Shaping a nanobody against a DUF2384 protein

The starting design is a 115-residue nanobody that sits against the helices and C-terminal tail of its target, a DUF2384 domain-containing protein from a Solirubrobacterales bacterium. All structures and binding effects here are computed, not measured, and may be mistaken.

Target: MTLTEVGQSETTFAGRLAAAALGSGVGLVDLERLLPVSERTLRRWLDGETNPRPRDRERALEVIVVLEELARVFKPEGAAIWLFAPNPAFDFAKPADLLTEGRYLEVIGAIEAMGEGVFV

Starting nanobody: EVQLVESGGGLVQAGESLRLSCAASGSLSKVLGMGWYRQPPGKQREGVAAISIFGRTKYAESVKGRFAISKANAKNTVYLQMNSLRPEDTAVYYCKVRDLVGSYWGQGTQVTVSS

Computed backbone of the complex, before any changes:
């Protein structure tokens, strides 16, 4: 905050997506499974060539937030395993399936339940 | 476009209490969590307390049992009740709000605890 004269929300979408993927150990293959867009579209987002359209942007932000929370709780390799494994908390649905359905708050709630709460 | 307004700081004697407030306004998306950080004189900024959208809380060890964080969801407002204040609690206190889009910081409010 005090390090810039401009607000914290000026981080680019591409930069934030890349940082969330790196911090959680999630790769391009995993992102393609989480988002309803092609690998080509994902590469363009990550390269900063295009910004997502409004509906895709909202879904991508939901995934980004989940990846950021997973990075606080898991070592890199663990996040992808957790996302794509059936989970008793979700009646054995995969957390990734909830994300594709837009149910990201339920996923965040489960991550918080495993972790130590939130320093924002 | 998002503003955080902190209030409640000041000068108090050791053992007294203060209550900090932080109201968030502007173009916020879904708020996911809110919290308080502090920067003591000559030291790095450190986390003090946080509360999530689900009501879960976390505290720095140095303040457990003395400080209590709470929120008023309808007003996007977070509070820090600081009891049994010590000179070591002297710092600039900053609120932080996290929403779906990003994180935002307040300008800080000074808390000074004299012995």
């Amino acid at each position: 905050m005090t390090l810039t004269e401009v607000g914290q929300s000026e981080t680019t979408f591409a930069g934030r997506l890349a940082a969330a993927a790196l911090g959680s150990g999630v790769g391009l293959v995993d992102l393609e499974r989480l988002l309803p867009v092609s690998e080509r579209t994902l590469r363009r987002w990550l390269d900063g060539e295009t910004n997502p359209r409004p509906r895709d942007r909202e879904r991508a932000l939901e995934v980004i937030v989940v990846l950021e929370e997973l990075a606080r709780v898991f070592k890199p390799e663990g996040a992808a395993i957790w996302l794509f494994a059936p989970n008793p908390a979700f009646d054995f649905a995969k957390p990734a399936d909830l994300l594709t359905e837009g149910r990201y708050l339920e996923v965040i709630g489960a991550i918080e339940a495993m972790g130590e709460g939130v320093f924002v | 476009e998002v503003q955080l307004v902190e209030s409640g700081g000041g000068l108090v004697q050791a053992g007294e209490s203060l209550r900090l407030s932080c109201a968030a306004s502007g173009s916020l998306s879904k708020v996911l969590g809110m919290g308080w950080y502090r920067q003591p004189p000559g030291k790095q900024r450190e986390g003090v307390a946080a509360i999530s959208i689900f009501g879960r809380t976390k505290y720095a060890e140095s303040v457990k049992g003395r400080f209590a964080i709470s929120k008023a969801n309808a007003k996007n407002t977070v509070y820090l009740q600081m009891n049994s204040l010590r000179p070591e609690d002297t710092a600039v206190y900053y609120c932080k709000v996290r929403d779906l889009v990003g994180s935002y910081w307040g300008q800080g409010t000074q808390v000074t605890v004299s012995s």

Numbering is sequential along each chain, not an antibody scheme. In the binder's CDR3, Leu100 nestles among target Leu61, Glu62, Val65 and Tyr104, while Arg98 pairs with target Glu68 and Glu69. In CDR2, Phe54 lies against target Leu105, Ile108, Gly109 and Glu112. Binder Tyr37 and Lys96 hydrogen bond to the backbone of the target's last residue, Val120. Mutations are always in the binder, and each design is compared with the parent sequence, the best so far.

Would swapping the parent sequence for G33S+M34I improve predicted binding? No, it is a large setback. Both CDR1 positions only graze target Val120 in the parent, yet the pose shifts and binder Lys96 stops packing against that residue. These positions may matter more for loop shape than for direct contact.

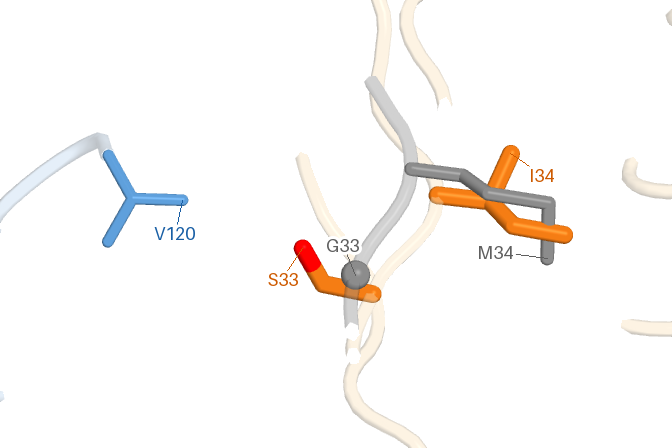
G33S+M34I beside target Val120, with old side chains gray, new ones orange and target residues blue, as in the other close-ups. In every panel, a dashed line is a polar contact in that particular model; some don't hold up in repeat predictions, and the text doesn't count them.

Is A50L+L100M a better binder in the model? No, it is far worse, with no reliable pose. In the parent, Ala50 touches target Phe119 and Leu100 fills the patch around target Val65. Both replacements stay hydrophobic, so shape may be the trouble at either site.

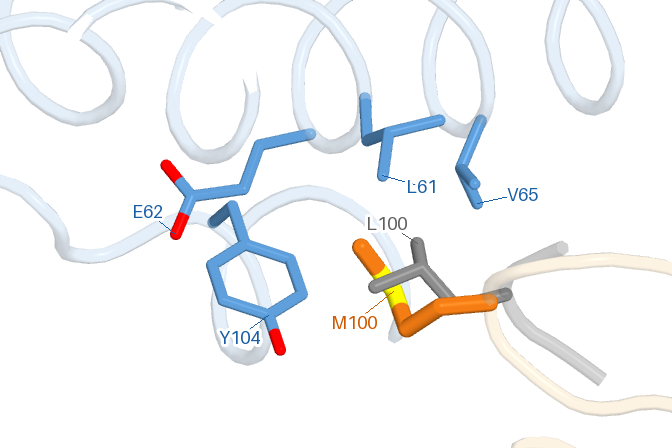
L100M with target Leu61, Glu62, Val65 and Tyr104.

Does K58S+R98Y+V101W represent a predicted improvement? No, a large regression, and the binder cannot be placed confidently. The design removes the side chain that Lys58 lays on target Phe119 and the charge that Arg98 offers target Glu68 and Glu69. It also adds bulk where the binder's backbone meets target Arg16.

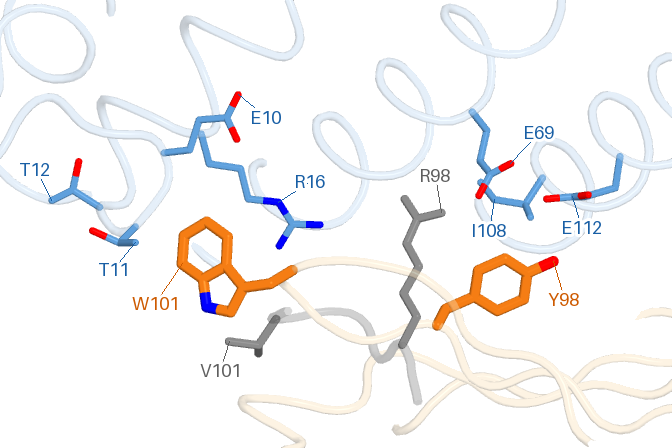
R98Y+V101W near target Arg16, Glu69, Ile108 and Glu112.

Would F54D+V101S be expected to bind less well? Yes, much less well, with no dependable pose. Aspartate replaces a ring resting on target Leu105 and Ile108 and brings negative charge toward target Glu112. That looks unfavorable, though Ser101 may share the blame.

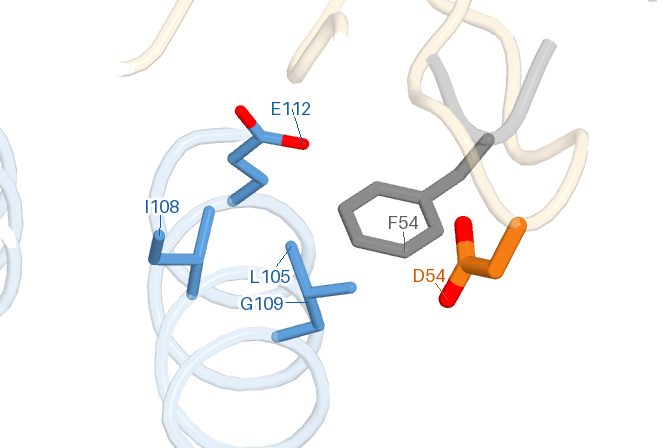
F54D with target Leu105, Ile108, Gly109 and Glu112.

Is the nanobody a worse binder in the model after L32I+F54M? Yes, it is worse. Ile32 keeps target Val65 and adds Ile108, and binder Lys30 gains a salt bridge to target Glu58. But Met54 retains only Leu105 from the ring's old footprint, suggesting that a flexible chain covers this helix poorly.

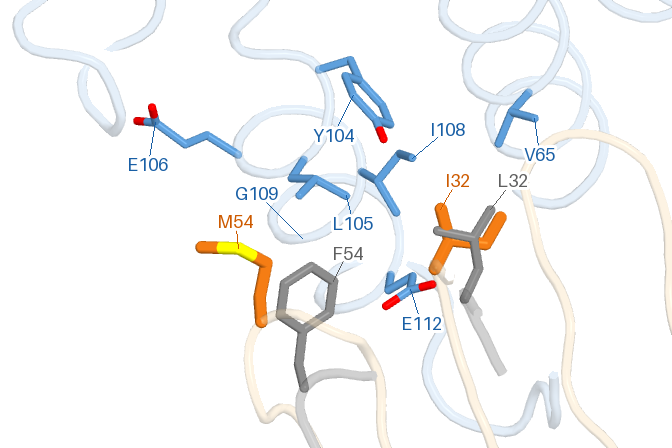
L32I+F54M near target Val65, Leu105, Ile108 and Glu112.

In the model, does K30E+G35S+Y59E tighten or loosen the complex? It loosens it greatly, leaving no trustworthy pose. All three original residues barely reach the target, so contacts explain little. Added negative charge may be unwelcome on this glutamate-rich face.

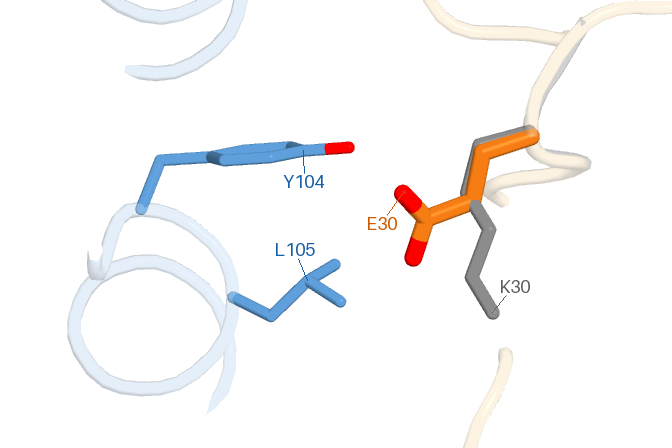
K30E near target Tyr104 and Leu105, with the variant laid onto the earlier design's pose.

Would moving to R56Y+G102H+S103R improve predicted binding? No, it is a setback. Tyr56 adds target Ala113 to the old Glu112 contact, but binder Phe54 loses its packing on Glu112. Arg103 bridges to target Glu68 while approaching target Arg16 and Arg72, whose repulsion may cancel the gain.

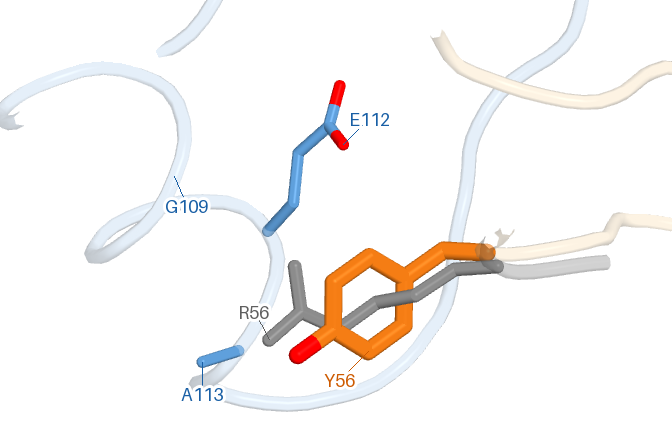
R56Y with target Gly109, Glu112 and Ala113.

Does F54H+D99T make a better binder in the model? Yes, it binds better and becomes the parent sequence. Like phenylalanine, His54 packs against target Ile108 and Gly109, but it also hydrogen bonds to Glu112 and the backbone of Leu105. Binder Ile53 now touches Leu105 too. A polar ring seems suited to this partly polar surface. Thr99 only brushes target Arg16, though shedding the aspartate's charge could also help.

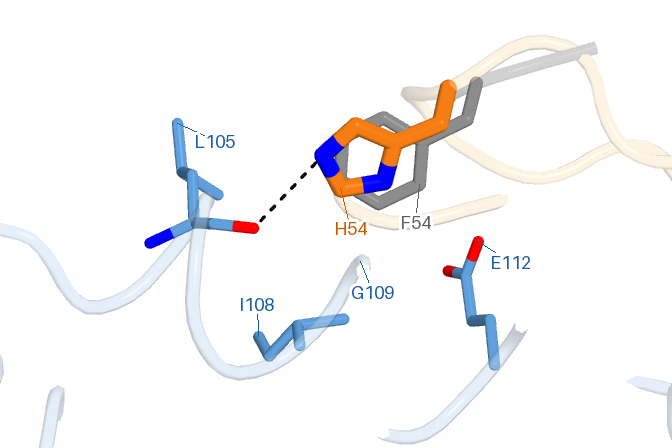
F54H with target Leu105, Ile108, Gly109 and Glu112.

Is G33T+S52W+I53V a predicted improvement? No, a regression. Trp52 trades serine's hydrogen bond to target Glu112 for packing there and a bond to Glu69, while Val53 recedes from target Leu105 and Thr33 makes no lasting contact. The pose shifts, perhaps to accommodate the tryptophan, and binder Arg56 loses a salt bridge to Glu112.

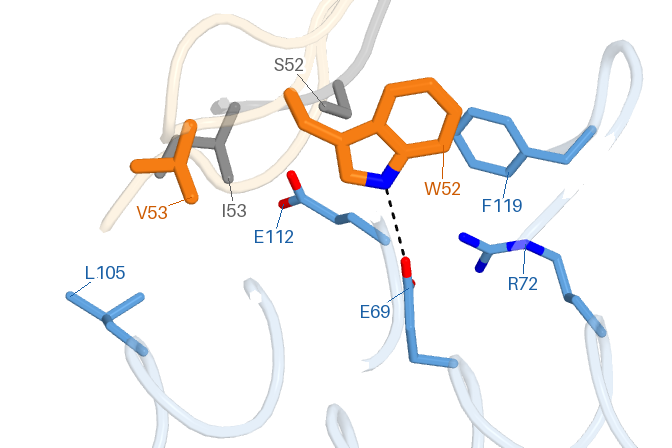
S52W+I53V near target Glu69, Leu105 and Glu112.

Would H54F+R98E be expected to bind less well? Yes, far less well. Phe54 recovers its old packing without histidine's hydrogen bonds. Glu98 abandons target Glu68 and Glu69, which probably repel it, and in the shifted pose binder Tyr37 and Lys96 both release target Val120.

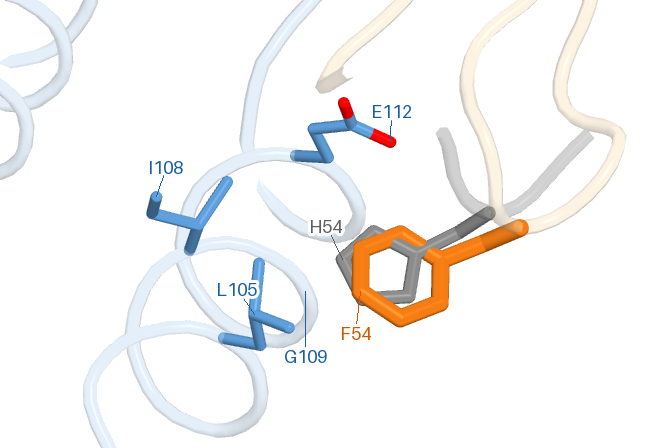
H54F with target Leu105, Ile108, Gly109 and Glu112.

Does M34Y+A50F leave a worse binder in the model? Yes, it binds worse. Phe50 touches target Phe119 as alanine did, and Tyr34 finds no steady partner. Binder Tyr37 gains Phe119, but Ile53 loses target Leu105 and Arg56 its bridge to target Glu112. The added bulk may unsettle CDR2.

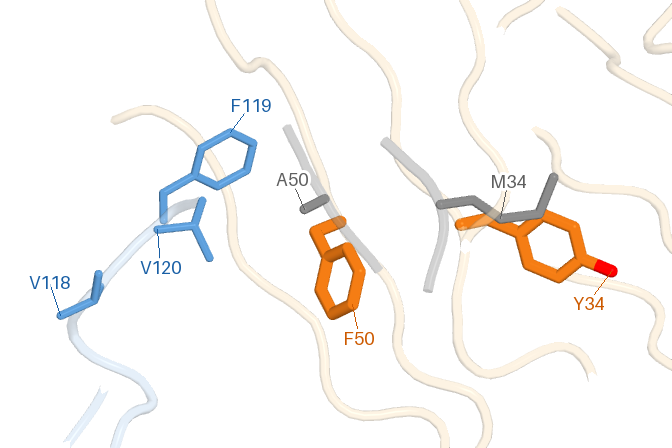
M34Y+A50F near target Val118, Phe119 and Val120.

Does K30R+L32A tighten or loosen the modelled complex? It loosens it sharply, and no convincing pose emerges. Position 30 keeps its charge and had little contact, so the likelier cause is that alanine is too short to replace Leu32 against target Val65.

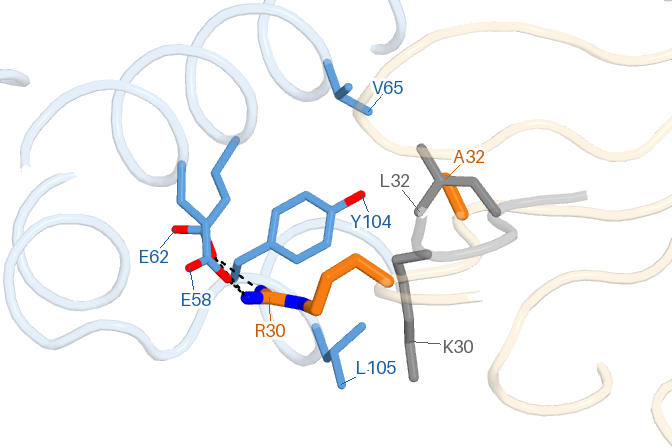
K30R+L32A near target Glu62, Val65, Tyr104 and Leu105.

Would adopting S52G+R98L improve predicted binding? No, it is a major setback, with the pose left uncertain. Glycine cannot supply Ser52's hydrogen bond to target Glu112, and leucine cannot replace Arg98's salt bridges to target Glu68 and Glu69. Either loss could be costly.

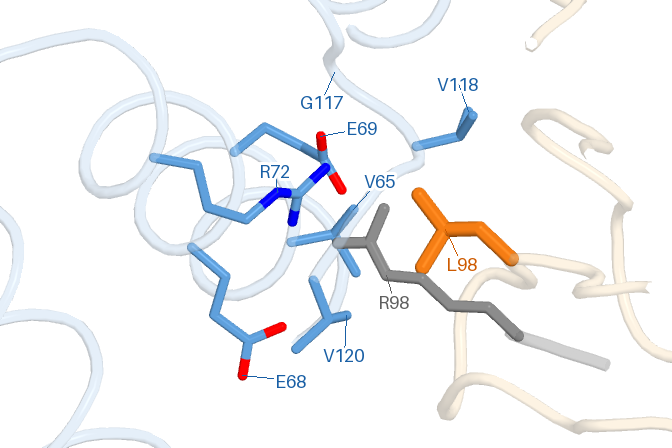
R98L near target Val65, Glu68, Glu69 and Arg72.

Is G33R+R98K a better binder in the model? Yes, it binds better, and both mutations carry forward. Where glycine merely grazed target Val120, Arg33 bridges to target Glu69, despite nearby Arg72. Lys98 keeps the bridge to Glu68, so the two seem to share work that Arg98 did alone. Binder Tyr37 and Lys58 also gain contacts on the target's tail.

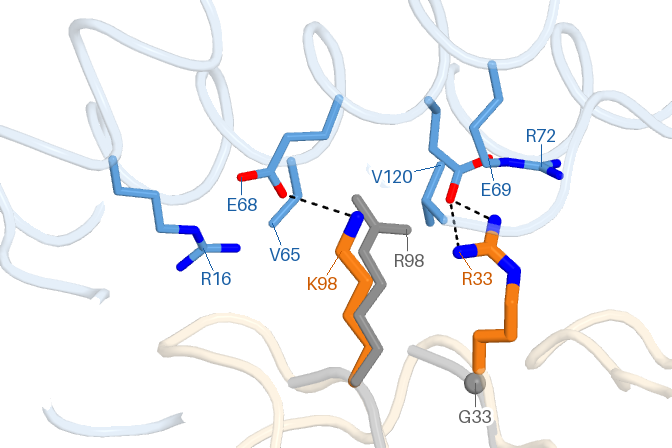
G33R+R98K near target Glu68, Glu69 and Arg72.

Does A50I+I53V+Y59R represent a predicted improvement? Yes, and it becomes the new parent sequence. Ile50 packs against target Phe119, which alanine only skims in the preceding parent. Val53 withdraws from target Leu105, and Arg59 stays as peripheral as tyrosine was. A better fit at Phe119 is a plausible explanation.

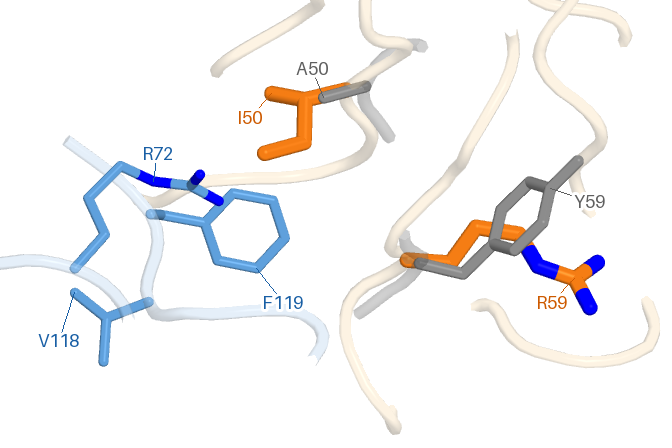
A50I+Y59R near target Arg72, Val118 and Phe119.

Would R33N+S52N+L100Y be expected to bind less well? Yes, much less well, with no reliable pose. Asn33 gives up the charge facing target Glu69, Asn52 enlarges the residue bonded to target Glu112, and Tyr100 may crowd the patch around target Val65. Their effects cannot be separated.

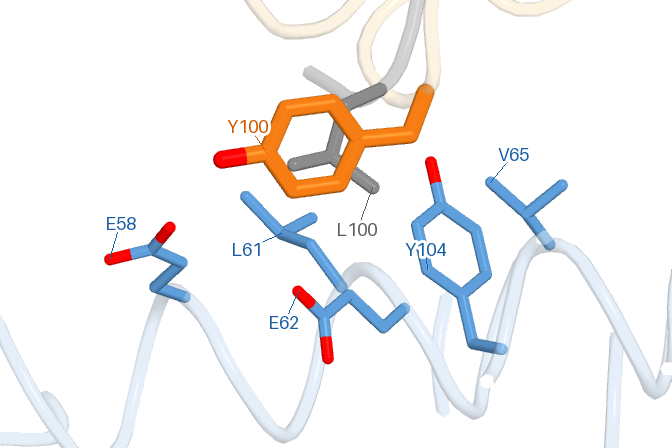
L100Y near target Leu61, Glu62, Val65 and Tyr104.

Is the nanobody a worse binder in the model after I50A+V53I? Yes, it is worse. Ile53 regains target Leu105, while Ala50 slips back from target Phe119. The Phe119 packing appears to be worth more, and Arg59 alone does not preserve the parent's advantage.

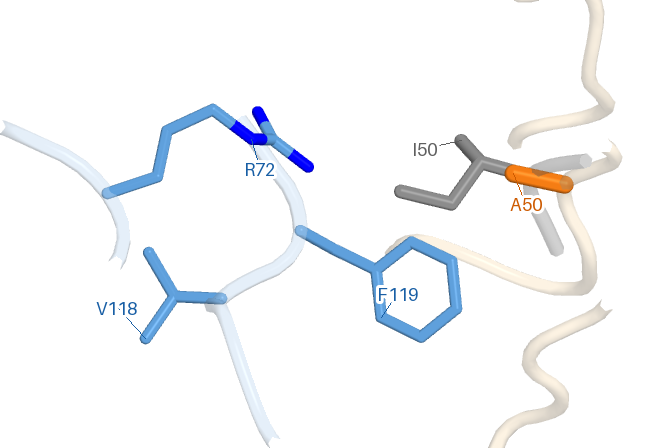
I50A near target Arg72, Val118 and Phe119.

In the model, does L32V+S52H+T99E tighten or loosen the complex? It loosens it greatly. The pose shifts, Val32 moves from target Val65 to Glu69 and Ile108, and Glu99 remains marginal. His52 keeps a hydrogen bond to target Glu112 but may displace binder His54, which loses its own bond there and its packing on Ile108 and Gly109.

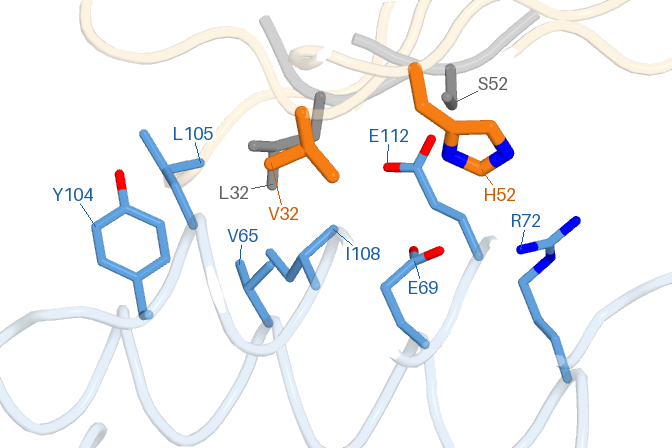
L32V+S52H near target Val65, Glu69, Ile108 and Glu112.

Would switching to K30W+R59I+K98N improve predicted binding? No, it is a large setback, with no confident placement. In this parent, Lys30 rests on target Leu105, Arg59 skims target Phe119, and Lys98 pairs with target Glu68 and Glu69. All three charges disappear, and the lost salt bridges are the clearest suspect.

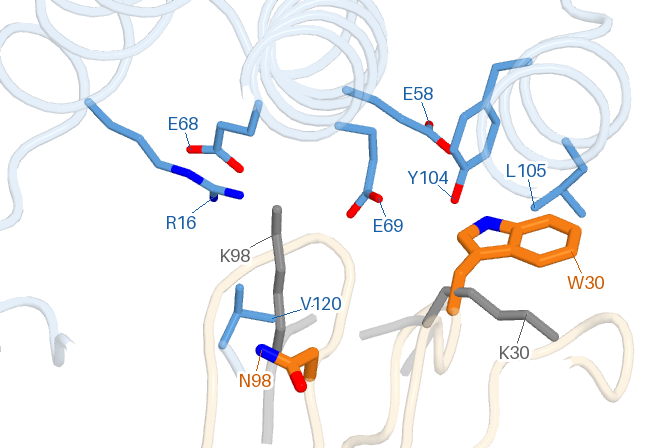
K30W+K98N near target Glu68, Glu69, Tyr104 and Leu105.

The best design overall carries G33R+A50I+I53V+F54H+Y59R+R98K+D99T. It is predicted to bind far better than the start, with a confidently modelled interface.

Final nanobody: EVQLVESGGGLVQAGESLRLSCAASGSLSKVLRMGWYRQPPGKQREGVAIISVHGRTKRAESVKGRFAISKANAKNTVYLQMNSLRPEDTAVYYCKVKTLVGSYWGQGTQVTVSS

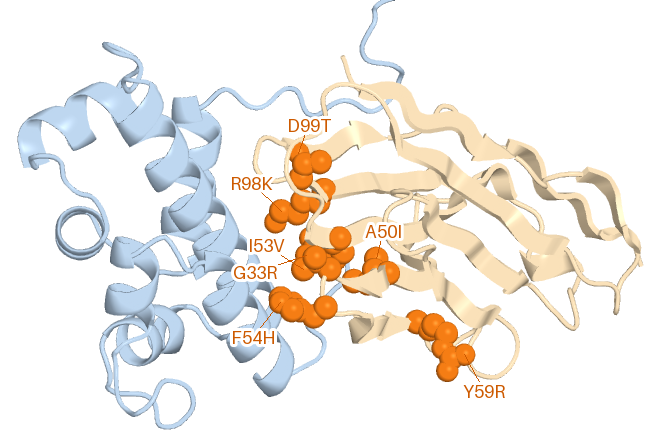
The final complex, with the target pale blue, the binder pale orange and side chains that differ from the start as orange spheres.

What does this target want? Since mutations came in groups, the case for each position is an inference. The predictions favor positive side chains at binder positions 33 and 98, facing target Glu68 and Glu69. Around target Glu112, they favor a small hydrogen-bonding serine at 52, a polar histidine ring at 54 and arginine at 56. Leucines at 32 and 100 cover the patch around target Val65, while the backbone at 100 and 101 holds target Arg16. The target's tail is held by binder Tyr37, Lys58 and Lys96, with Ile50 against target Phe119. Size alone is no guide at 50, since designs with leucine or phenylalanine there fare worse.

The predictions argue against removing the positive charge at 98, adding acidic residues toward this face, replacing Ser52 or altering either leucine. They also discourage chasing a new contact that pulls the binder away from those it already has.